The surface this binder covers is mostly β-sheet, with neighbouring loops and part of a helix, and it mixes aromatic, polar and charged side chains. It belongs to an ACT domain-containing protein from Phyllobacteriaceae.

Target sequence: MSQLQILTLTCEDRPGIVAAVATRLAALGANLAESSQFSDRFSNRFFMRLAVEGDESLSTASIERALKPAIDRFGCVSHRRCAP

Starting minibinder, 67 residues: SPTVEEDNIEFLKDFAEQNSNIKLFKEGDKLYIQYADGTKRRIKVTYGVEFNPDTGKPVSSPVFELE

In silico complex, binder last:
Amino acid sequence: MSQLQILTLTCEDRPGIVAAVATRLAALGANLAESSQFSDRFSNRFFMRLAVEGDESLSTASIERALKPAIDRFGCVSHRRCAP
Amino acid sequence: SPTVEEDNIEFLKDFAEQNSNIKLFKEGDKLYIQYADGTKRRIKVTYGVEFNPDTGKPVSSPVFELE
Repeated sequence: MSQLQILTLTCEDRPGIVAAVATRLAALGANLAESSQFSDRFSNRFFMRLAVEGDESLSTASIERALKPAIDRFGCVSHRRCAP
Repeated sequence: SPTVEEDNIEFLKDFAEQNSNIKLFKEGDKLYIQYADGTKRRIKVTYGVEFNPDTGKPVSSPVFELE
């Protein structure tokens, strides 16, 4: 029925990352079931974990394609966590 | 059932695993990051509420902040 995909993003802490990610996910039409974020201005790192929920057509690949412009703009490293 | 504190700690451990110049630790019920130079900073947790645009249901979103 629904699929849950977990991704993490790590990048340099810059304004606009959260807004860019949220814009891309809204365009995908998926539900953001949970999000957690941490801006460490001391080390200049940003870390975000996203739990994205959708129907059977939702895949990690489709989420990464949707997020790619934001990932490329901010130089993020993303990691996938497959839901069982 | 896992607590909100347990979820926060798991999230921050994941951050520490991906950023090798820091260590996460806890003293009592307070969370800290220690950097390579020995500097220690407390992590403050606040919560934002987002709404699922399709269902209107609230989604809790912890926000971590250094003191």

None of these binders has been made or tested, so structures and outcomes alike are computed. Each variant is built on the best design so far, the incumbent, and compared with it. Residues are the binder's unless marked as the target's.

## Thr55Asn and Ser60Pro

Problem: Loop residue Thr55 and strand 4's Ser60 make no steady target contact. True or false: Thr55Asn with Ser60Pro is predicted to loosen binding?

Solution: False; predicted binding tightens, and both mutations are kept. Pro60 forms a backbone hydrogen bond with target Ser35, while Val59 meets target Leu32 and Glu34. Proline may steady the strand for pairing, though neither mutation is tried alone.

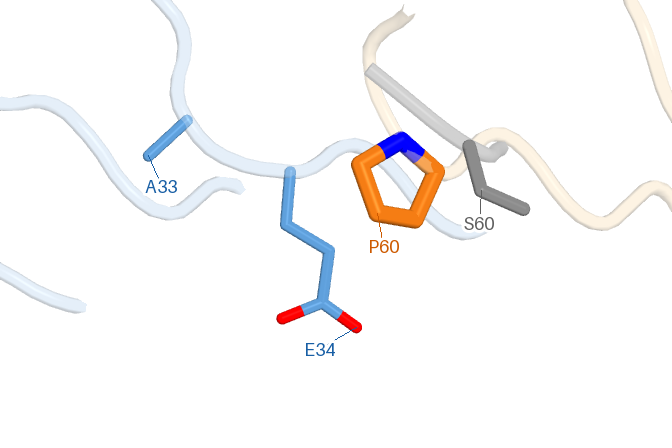
Ser60Pro near target Ala33 and Glu34, with the old side chain gray, the new orange and target residues blue. The close-ups each come from a single predicted structure, whose polar contacts are dashed; some don't hold up in repeat predictions, and the text doesn't count them.

## Tyr35Trp

Problem: Tyr35, on strand 2, rests against target Asp40 and hydrogen-bonds to it. Does Tyr35Trp weaken or strengthen predicted binding?

Solution: It weakens it greatly, and the binder cannot be placed reliably. The larger indole probably cannot reproduce the hydroxyl's bond.

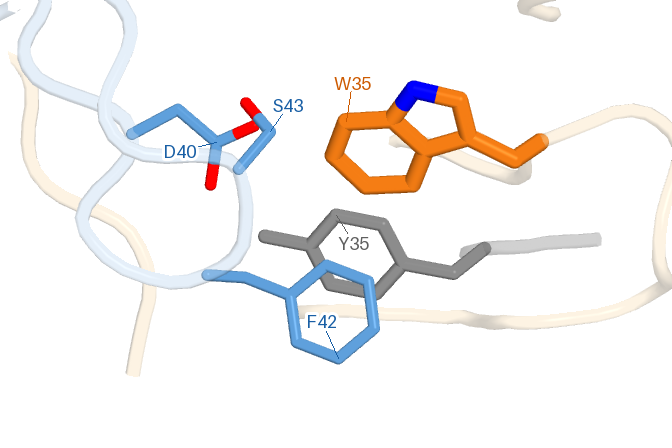
Tyr35Trp beside target Asp40, Phe42 and Ser43.

## Tyr35Asn

Problem: Would you expect Tyr35Asn, which offers target Asp40 an amide in place of the phenol, to destabilise the complex?

Solution: Yes, severely in the prediction, which finds no dependable arrangement. Asparagine can donate a hydrogen bond but is probably too short here.

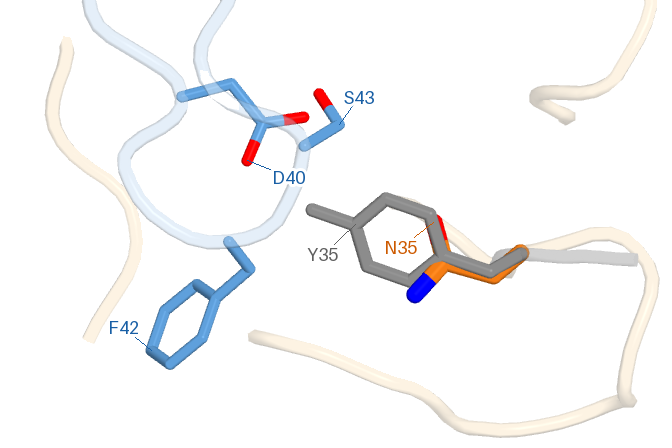
Tyr35Asn overlaid on the incumbent's pose, near target Asp40, Phe42 and Ser43.

## Glu10Ala and Phe15Asp

Problem: In helix 1, Glu10 grazes target Arg49, and Phe15 lies against target Phe38 and Phe47. True or false: Glu10Ala with Phe15Asp should bind less tightly?

Solution: True; predicted binding is far weaker, with no reliable placement. Putting a charge against two aromatic rings is the likelier cause.

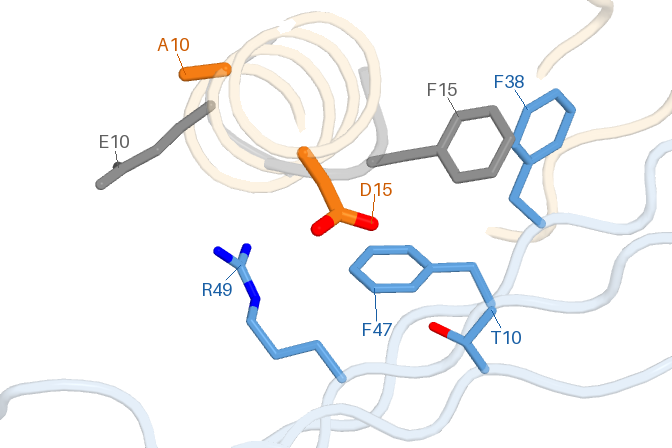
Phe15Asp and Glu10Ala overlaid on the incumbent's pose, near target Phe38, Phe47 and Arg49.

## Pro62Thr

Problem: Pro62, on strand 4, touches target Ser36 and pairs with target Gln37's backbone. Does Pro62Thr weaken or strengthen modelled binding?

Solution: It strengthens it greatly and is kept. Thr62 makes backbone hydrogen bonds with both target Ser35 and Gln37. Threonine has the backbone NH that proline lacks, which probably completes the strand pairing.

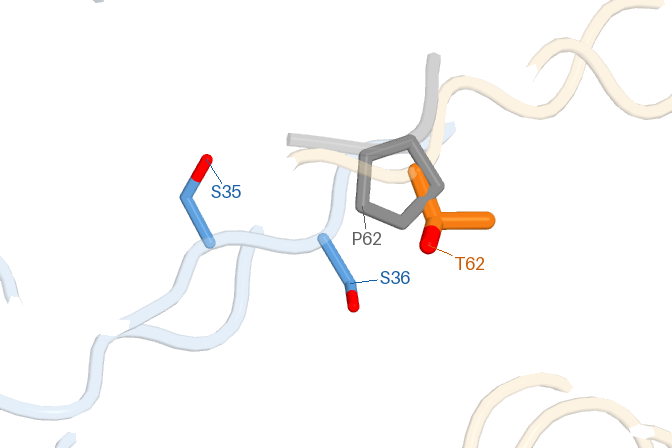
Pro62Thr beside target Ser35 and Ser36.

## Asn19Lys and Leu66His

Problem: Loop residue Asn19 brushes target Arg45. Strand 4's Leu66 contacts target Phe38, Asp40 and Phe42, with a backbone bond to target Arg41. Would you expect Asn19Lys with Leu66His to destabilise the complex?

Solution: Yes, predicted stability falls sharply. Lys19 meets target Thr10 and His66 hydrogen-bonds to target Asp40, but the binder shifts. Phe11 loses target Ser36, Gln37 and Phe38, which probably outweighs those gains.

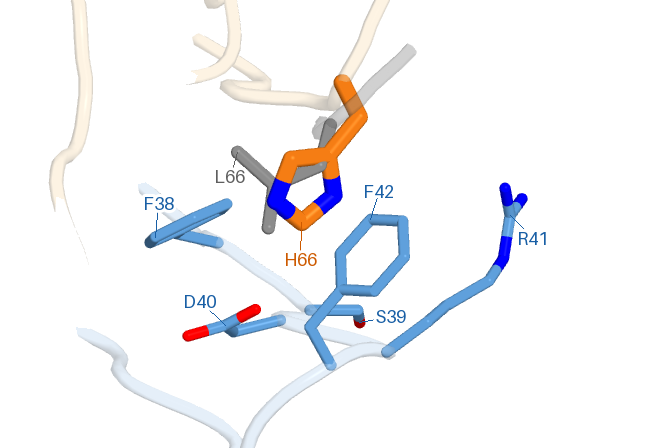
Leu66His beside target Phe38, Asp40 and Phe42.

## Positions 18, 61, 65 and 66

Problem: Helix residue Gln18 hydrogen-bonds to target Thr10 and His79 and touches target Phe47. On strand 4, Ser61 grazes target Ser35, Glu65 grazes target Phe38 and Ser39, and Leu66 sits as before. True or false: Gln18Asp, Ser61Asn, Glu65Gln and Leu66Met together loosen predicted binding?

Solution: True, by a wide margin. Asn61 bonds to target Ser35 and Met66 keeps leucine's packing, but Asp18 and Gln65 hold no steady contact. Losing glutamine's reach at position 18 plausibly matters most.

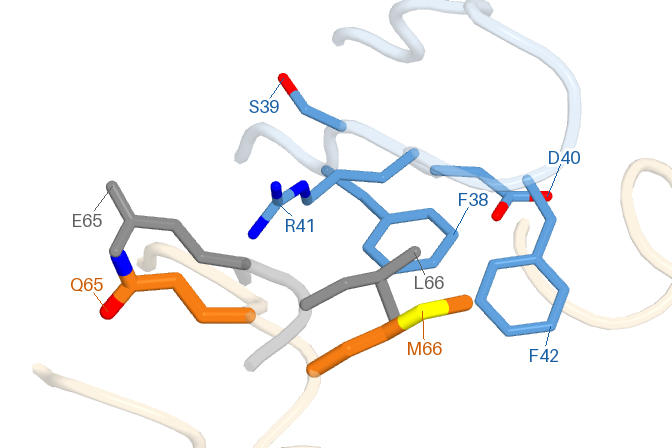
Leu66Met and Glu65Gln near target Phe38, Ser39 and Phe42.

## Positions 11, 15, 35 and 41

Problem: Helix residue Phe11 spans target Ser36 to Phe38 and Phe47 to Arg49. Phe15 shares those target rings, Tyr35 holds target Asp40, and strand 3's Arg41 touches target Phe42. Do Phe11Asp, Phe15Met, Tyr35Lys and Arg41Met together weaken or strengthen predicted binding?

Solution: They weaken it greatly. The binder shifts, with Asp11 forming salt bridges to target Arg49 and Arg81, Met15 leaving target Phe38, and Lys35 and Met41 touching target Phe42. Salt bridges apparently cannot replace the aromatic packing.

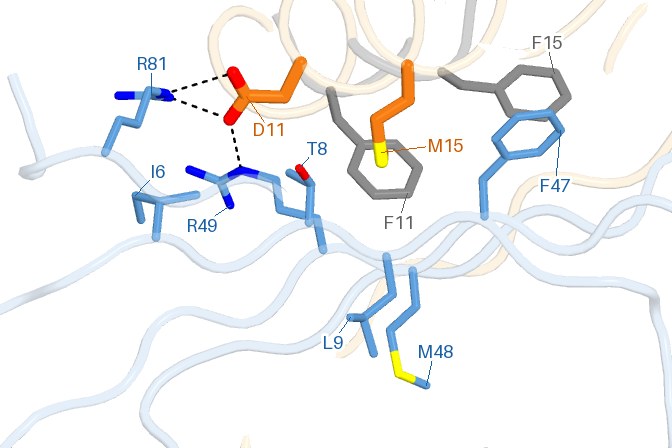
Phe11Asp and Phe15Met near target Phe47, Arg49 and Arg81, with the old binder overlaid on the new pose.

## Tyr35Leu

Problem: Would you expect Tyr35Leu, which makes target Asp40's hydrogen-bonding partner aliphatic, to destabilise the complex?

Solution: Yes, the predicted loss is large, and no trustworthy pose emerges. Hydrophobic bulk alone seems a poor match for that carboxylate.

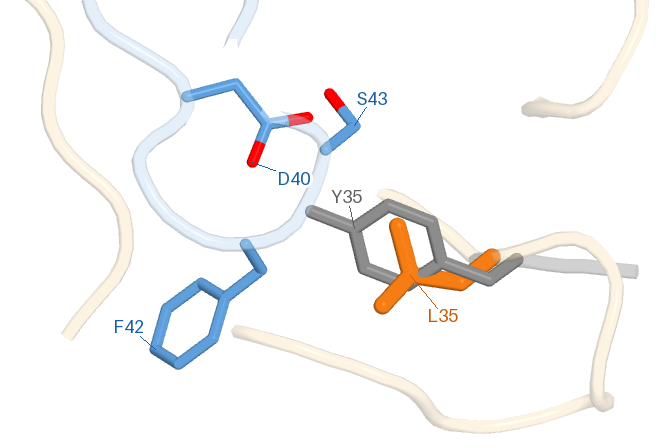
Tyr35Leu overlaid on the incumbent's pose, near target Asp40, Phe42 and Ser43.

## Asp7Lys and Ile33Leu

Problem: Helix residue Asp7 skims target Arg49, and strand 2's Ile33 contacts target Phe38. True or false: Asp7Lys with Ile33Leu should bind less tightly?

Solution: False; predicted binding improves, and both are kept. Lys7 forms a salt bridge with target Glu34, while Leu33 stays on target Phe38. The charge pair is a plausible cause, though it is not isolated.

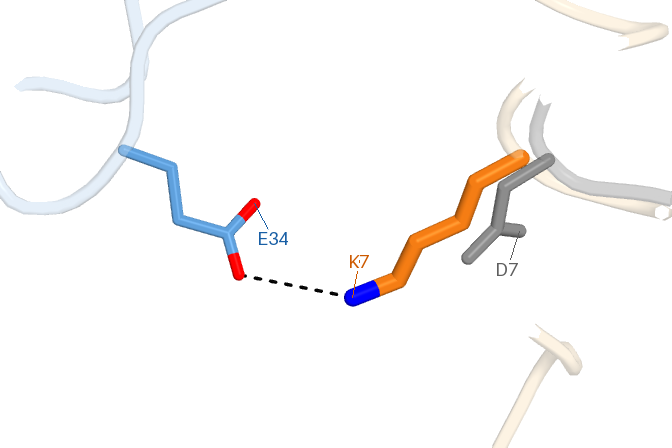
Asp7Lys beside target Glu34.

## Phe11Tyr and Tyr35Phe

Problem: Phe11 nestles by target Phe38 and Phe47, while Tyr35 bonds to target Asp40 and touches target Phe42. Does Phe11Tyr with Tyr35Phe weaken or strengthen computed binding?

Solution: It weakens it greatly, leaving the pose uncertain. Adding a hydroxyl to a packed site, removing a bonded one, or both could be responsible.

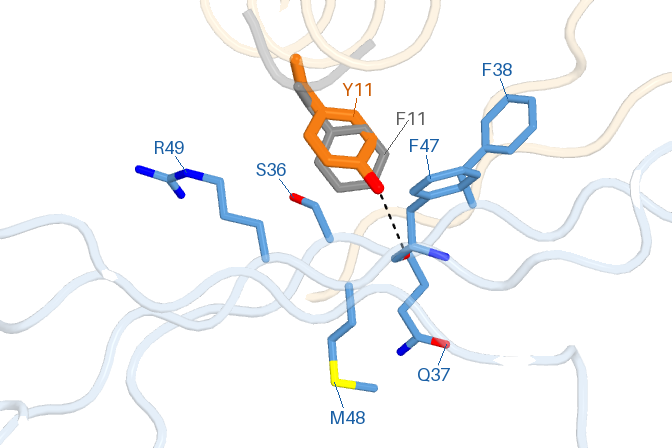
Phe11Tyr among target Ser36, Phe38, Phe47 and Arg49.

## Asp54Asn

Problem: Loop residue Asp54 leans on target Ala26. Would you expect Asp54Asn to destabilise the complex?

Solution: No, predicted stability is about the same, and the incumbent stays. Asn54 adds a hydrogen bond to target Ala26's backbone, perhaps merely replacing one with water.

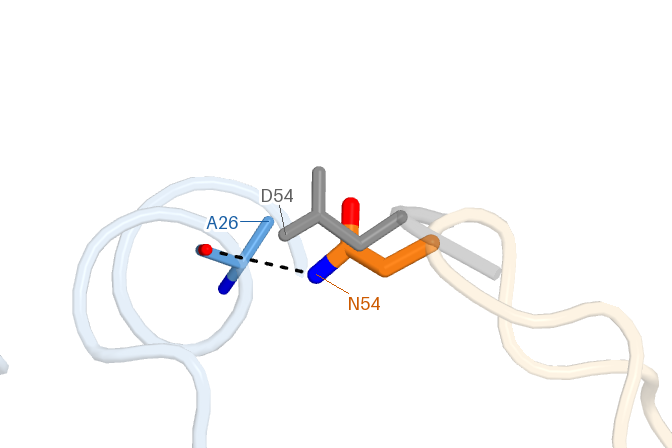
Asp54Asn beside target Ala26.

## Positions 52, 54, 61 and 65

Problem: Asp54 touches target Ala26. Strand 3's Asn52 only brushes target Asn31 and Leu32, as Ser61 does target Ser35 and Glu65 target Phe38. True or false: Asn52Asp, Asp54Asn, Ser61His and Glu65Ser together loosen predicted binding?

Solution: False; predicted binding tightens, and all four are kept. Hydrogen bonds join Asp52 to target Leu32's backbone, Asn54 to target Gly29 and Asn31, and His61 to target Ser35 and Gln37. Ser65 remains peripheral. The wider polar network probably helps, since Asp54Asn alone changes little.

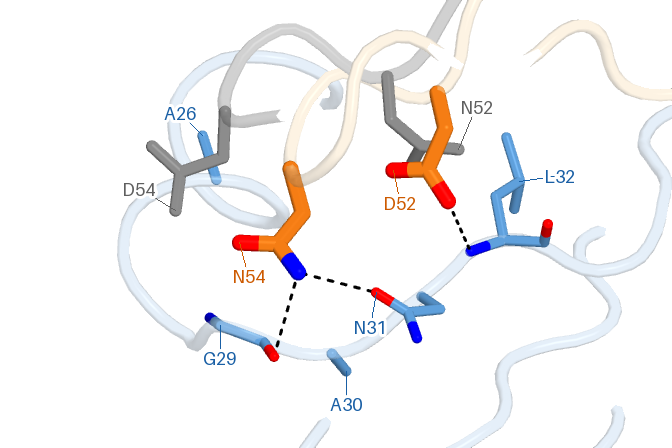
Asp54Asn and Asn52Asp near target Gly29, Asn31 and Leu32.

## Leu12Lys and Asn19Asp

Problem: Helix residue Leu12 grazes target Phe38, and Asn19 hydrogen-bonds to target Arg45. Does Leu12Lys with Asn19Asp weaken or strengthen predicted binding?

Solution: It weakens it greatly. Asp19 gains a salt bridge with target Arg45, but Lys12 has no steady partner, and Phe11 and Asp14 lose target Phe47. A charge at position 12 may unsettle the helix's packing.

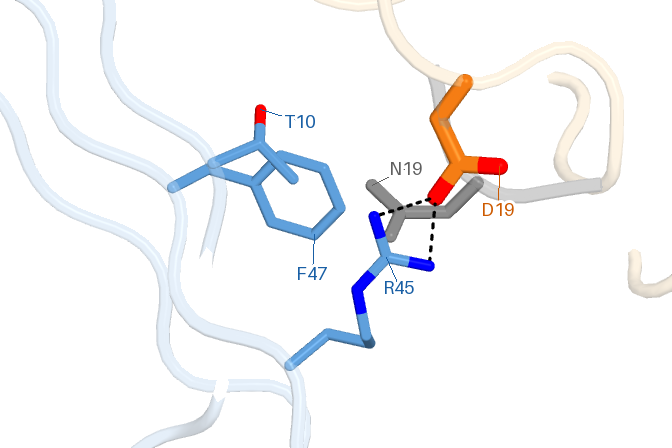
Asn19Asp near target Thr10, Arg45 and Phe47.

## Leu66Asn

Problem: Leu66 now contacts only target Phe38. Would you expect Leu66Asn to destabilise the complex?

Solution: No, modelled stability holds roughly steady, and the incumbent remains. Asn66 hydrogen-bonds to target Asp40 and target Arg41's backbone, perhaps offsetting the lost hydrophobic contact.

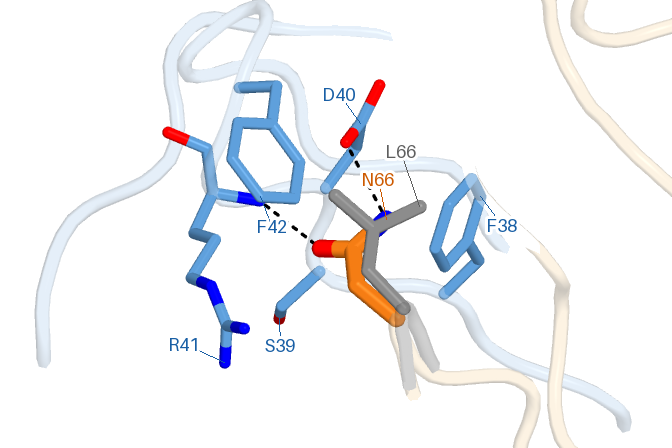
Leu66Asn near target Phe38, Asp40 and Arg41.

## Positions 7, 11, 15 and 55

Problem: Lys7 pairs with target Glu34, Phe11 and Phe15 cover target Phe38 and Phe47, and Asn55 bonds to target Asn31. True or false: Lys7Asn, Phe11Tyr, Phe15Met and Asn55Asp together should bind less tightly?

Solution: True; predicted binding is far weaker. Asn7 and Asp55 keep only glancing contacts. Met15 retains both target rings, while Tyr11 bonds to target Phe47's backbone but leaves target Phe38. Several losses probably add up.

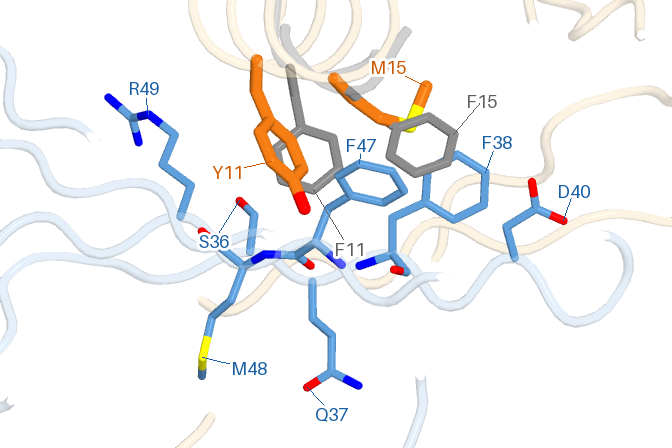
Phe11Tyr and Phe15Met near target Phe38, Phe47 and Arg49.

## Positions 11, 12, 43 and 54

Problem: Phe11, strand 3's Ile43 and, marginally, Leu12 touch target Phe38, while Asn54 bonds to target Gly29 and Asn31. Do Phe11Ile, Leu12Asp, Ile43Gln and Asn54Ser together weaken or strengthen predicted binding?

Solution: They weaken it greatly, and no convincing complex emerges. Eroding the hydrophobic cover around target Phe38 is a likely reason, though no single mutation can be blamed.

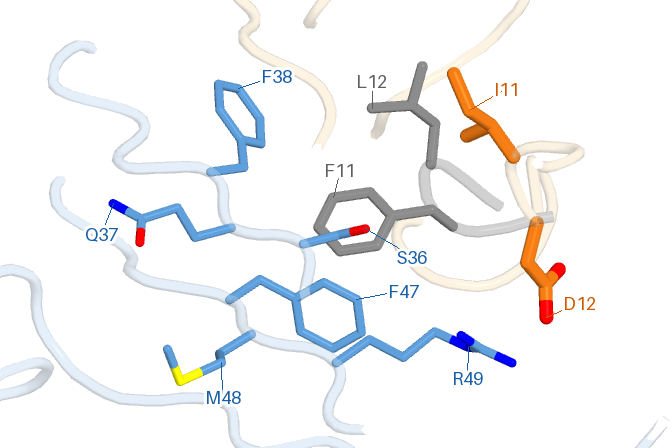
Phe11Ile and Leu12Asp overlaid on the incumbent's pose, near target Phe38 and Phe47.

## What the target wants

The best design is predicted to bind far better than the start. It carries Asp7Lys, Ile33Leu, Asn52Asp, Asp54Asn, Thr55Asn, Ser60Pro, Ser61His, Pro62Thr and Glu65Ser.

Final sequence: SPTVEEKNIEFLKDFAEQNSNIKLFKEGDKLYLQYADGTKRRIKVTYGVEFDPNNGKPVPHTVFSLE

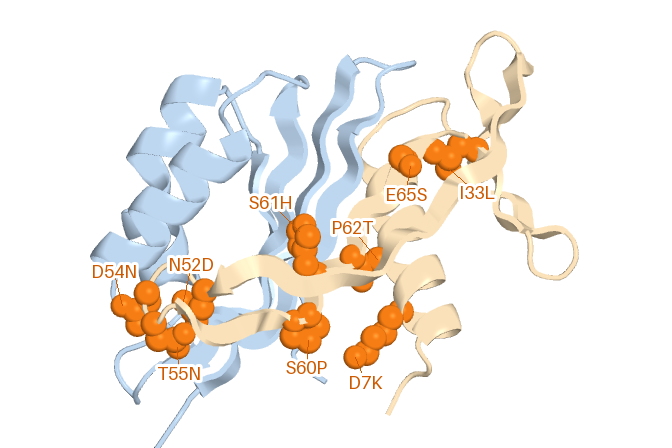
The final complex, with the target pale blue, the binder pale orange and the mutated side chains as orange spheres.

The predictions favor phenylalanines at binder positions 11 and 15 over target Phe38 and Phe47, with hydrophobic support at 33 and 43. The clearest single-mutation evidence supports tyrosine at 35, reaching target Asp40, and threonine over proline at 62, where the backbone pairs with target Ser35 and Gln37.

Around this core, they favor Lys7 opposite target Glu34, Gln18 reaching target His79, Pro60 in the paired strand, and hydrogen-bonding side chains at 52, 54, 55 and 61, although these preferences come from combined mutations. Position 66 accepts leucine or asparagine. The predictions argue against replacing Tyr35, putting charges at 11, 12 or 15, or trading aromatic packing for salt bridges.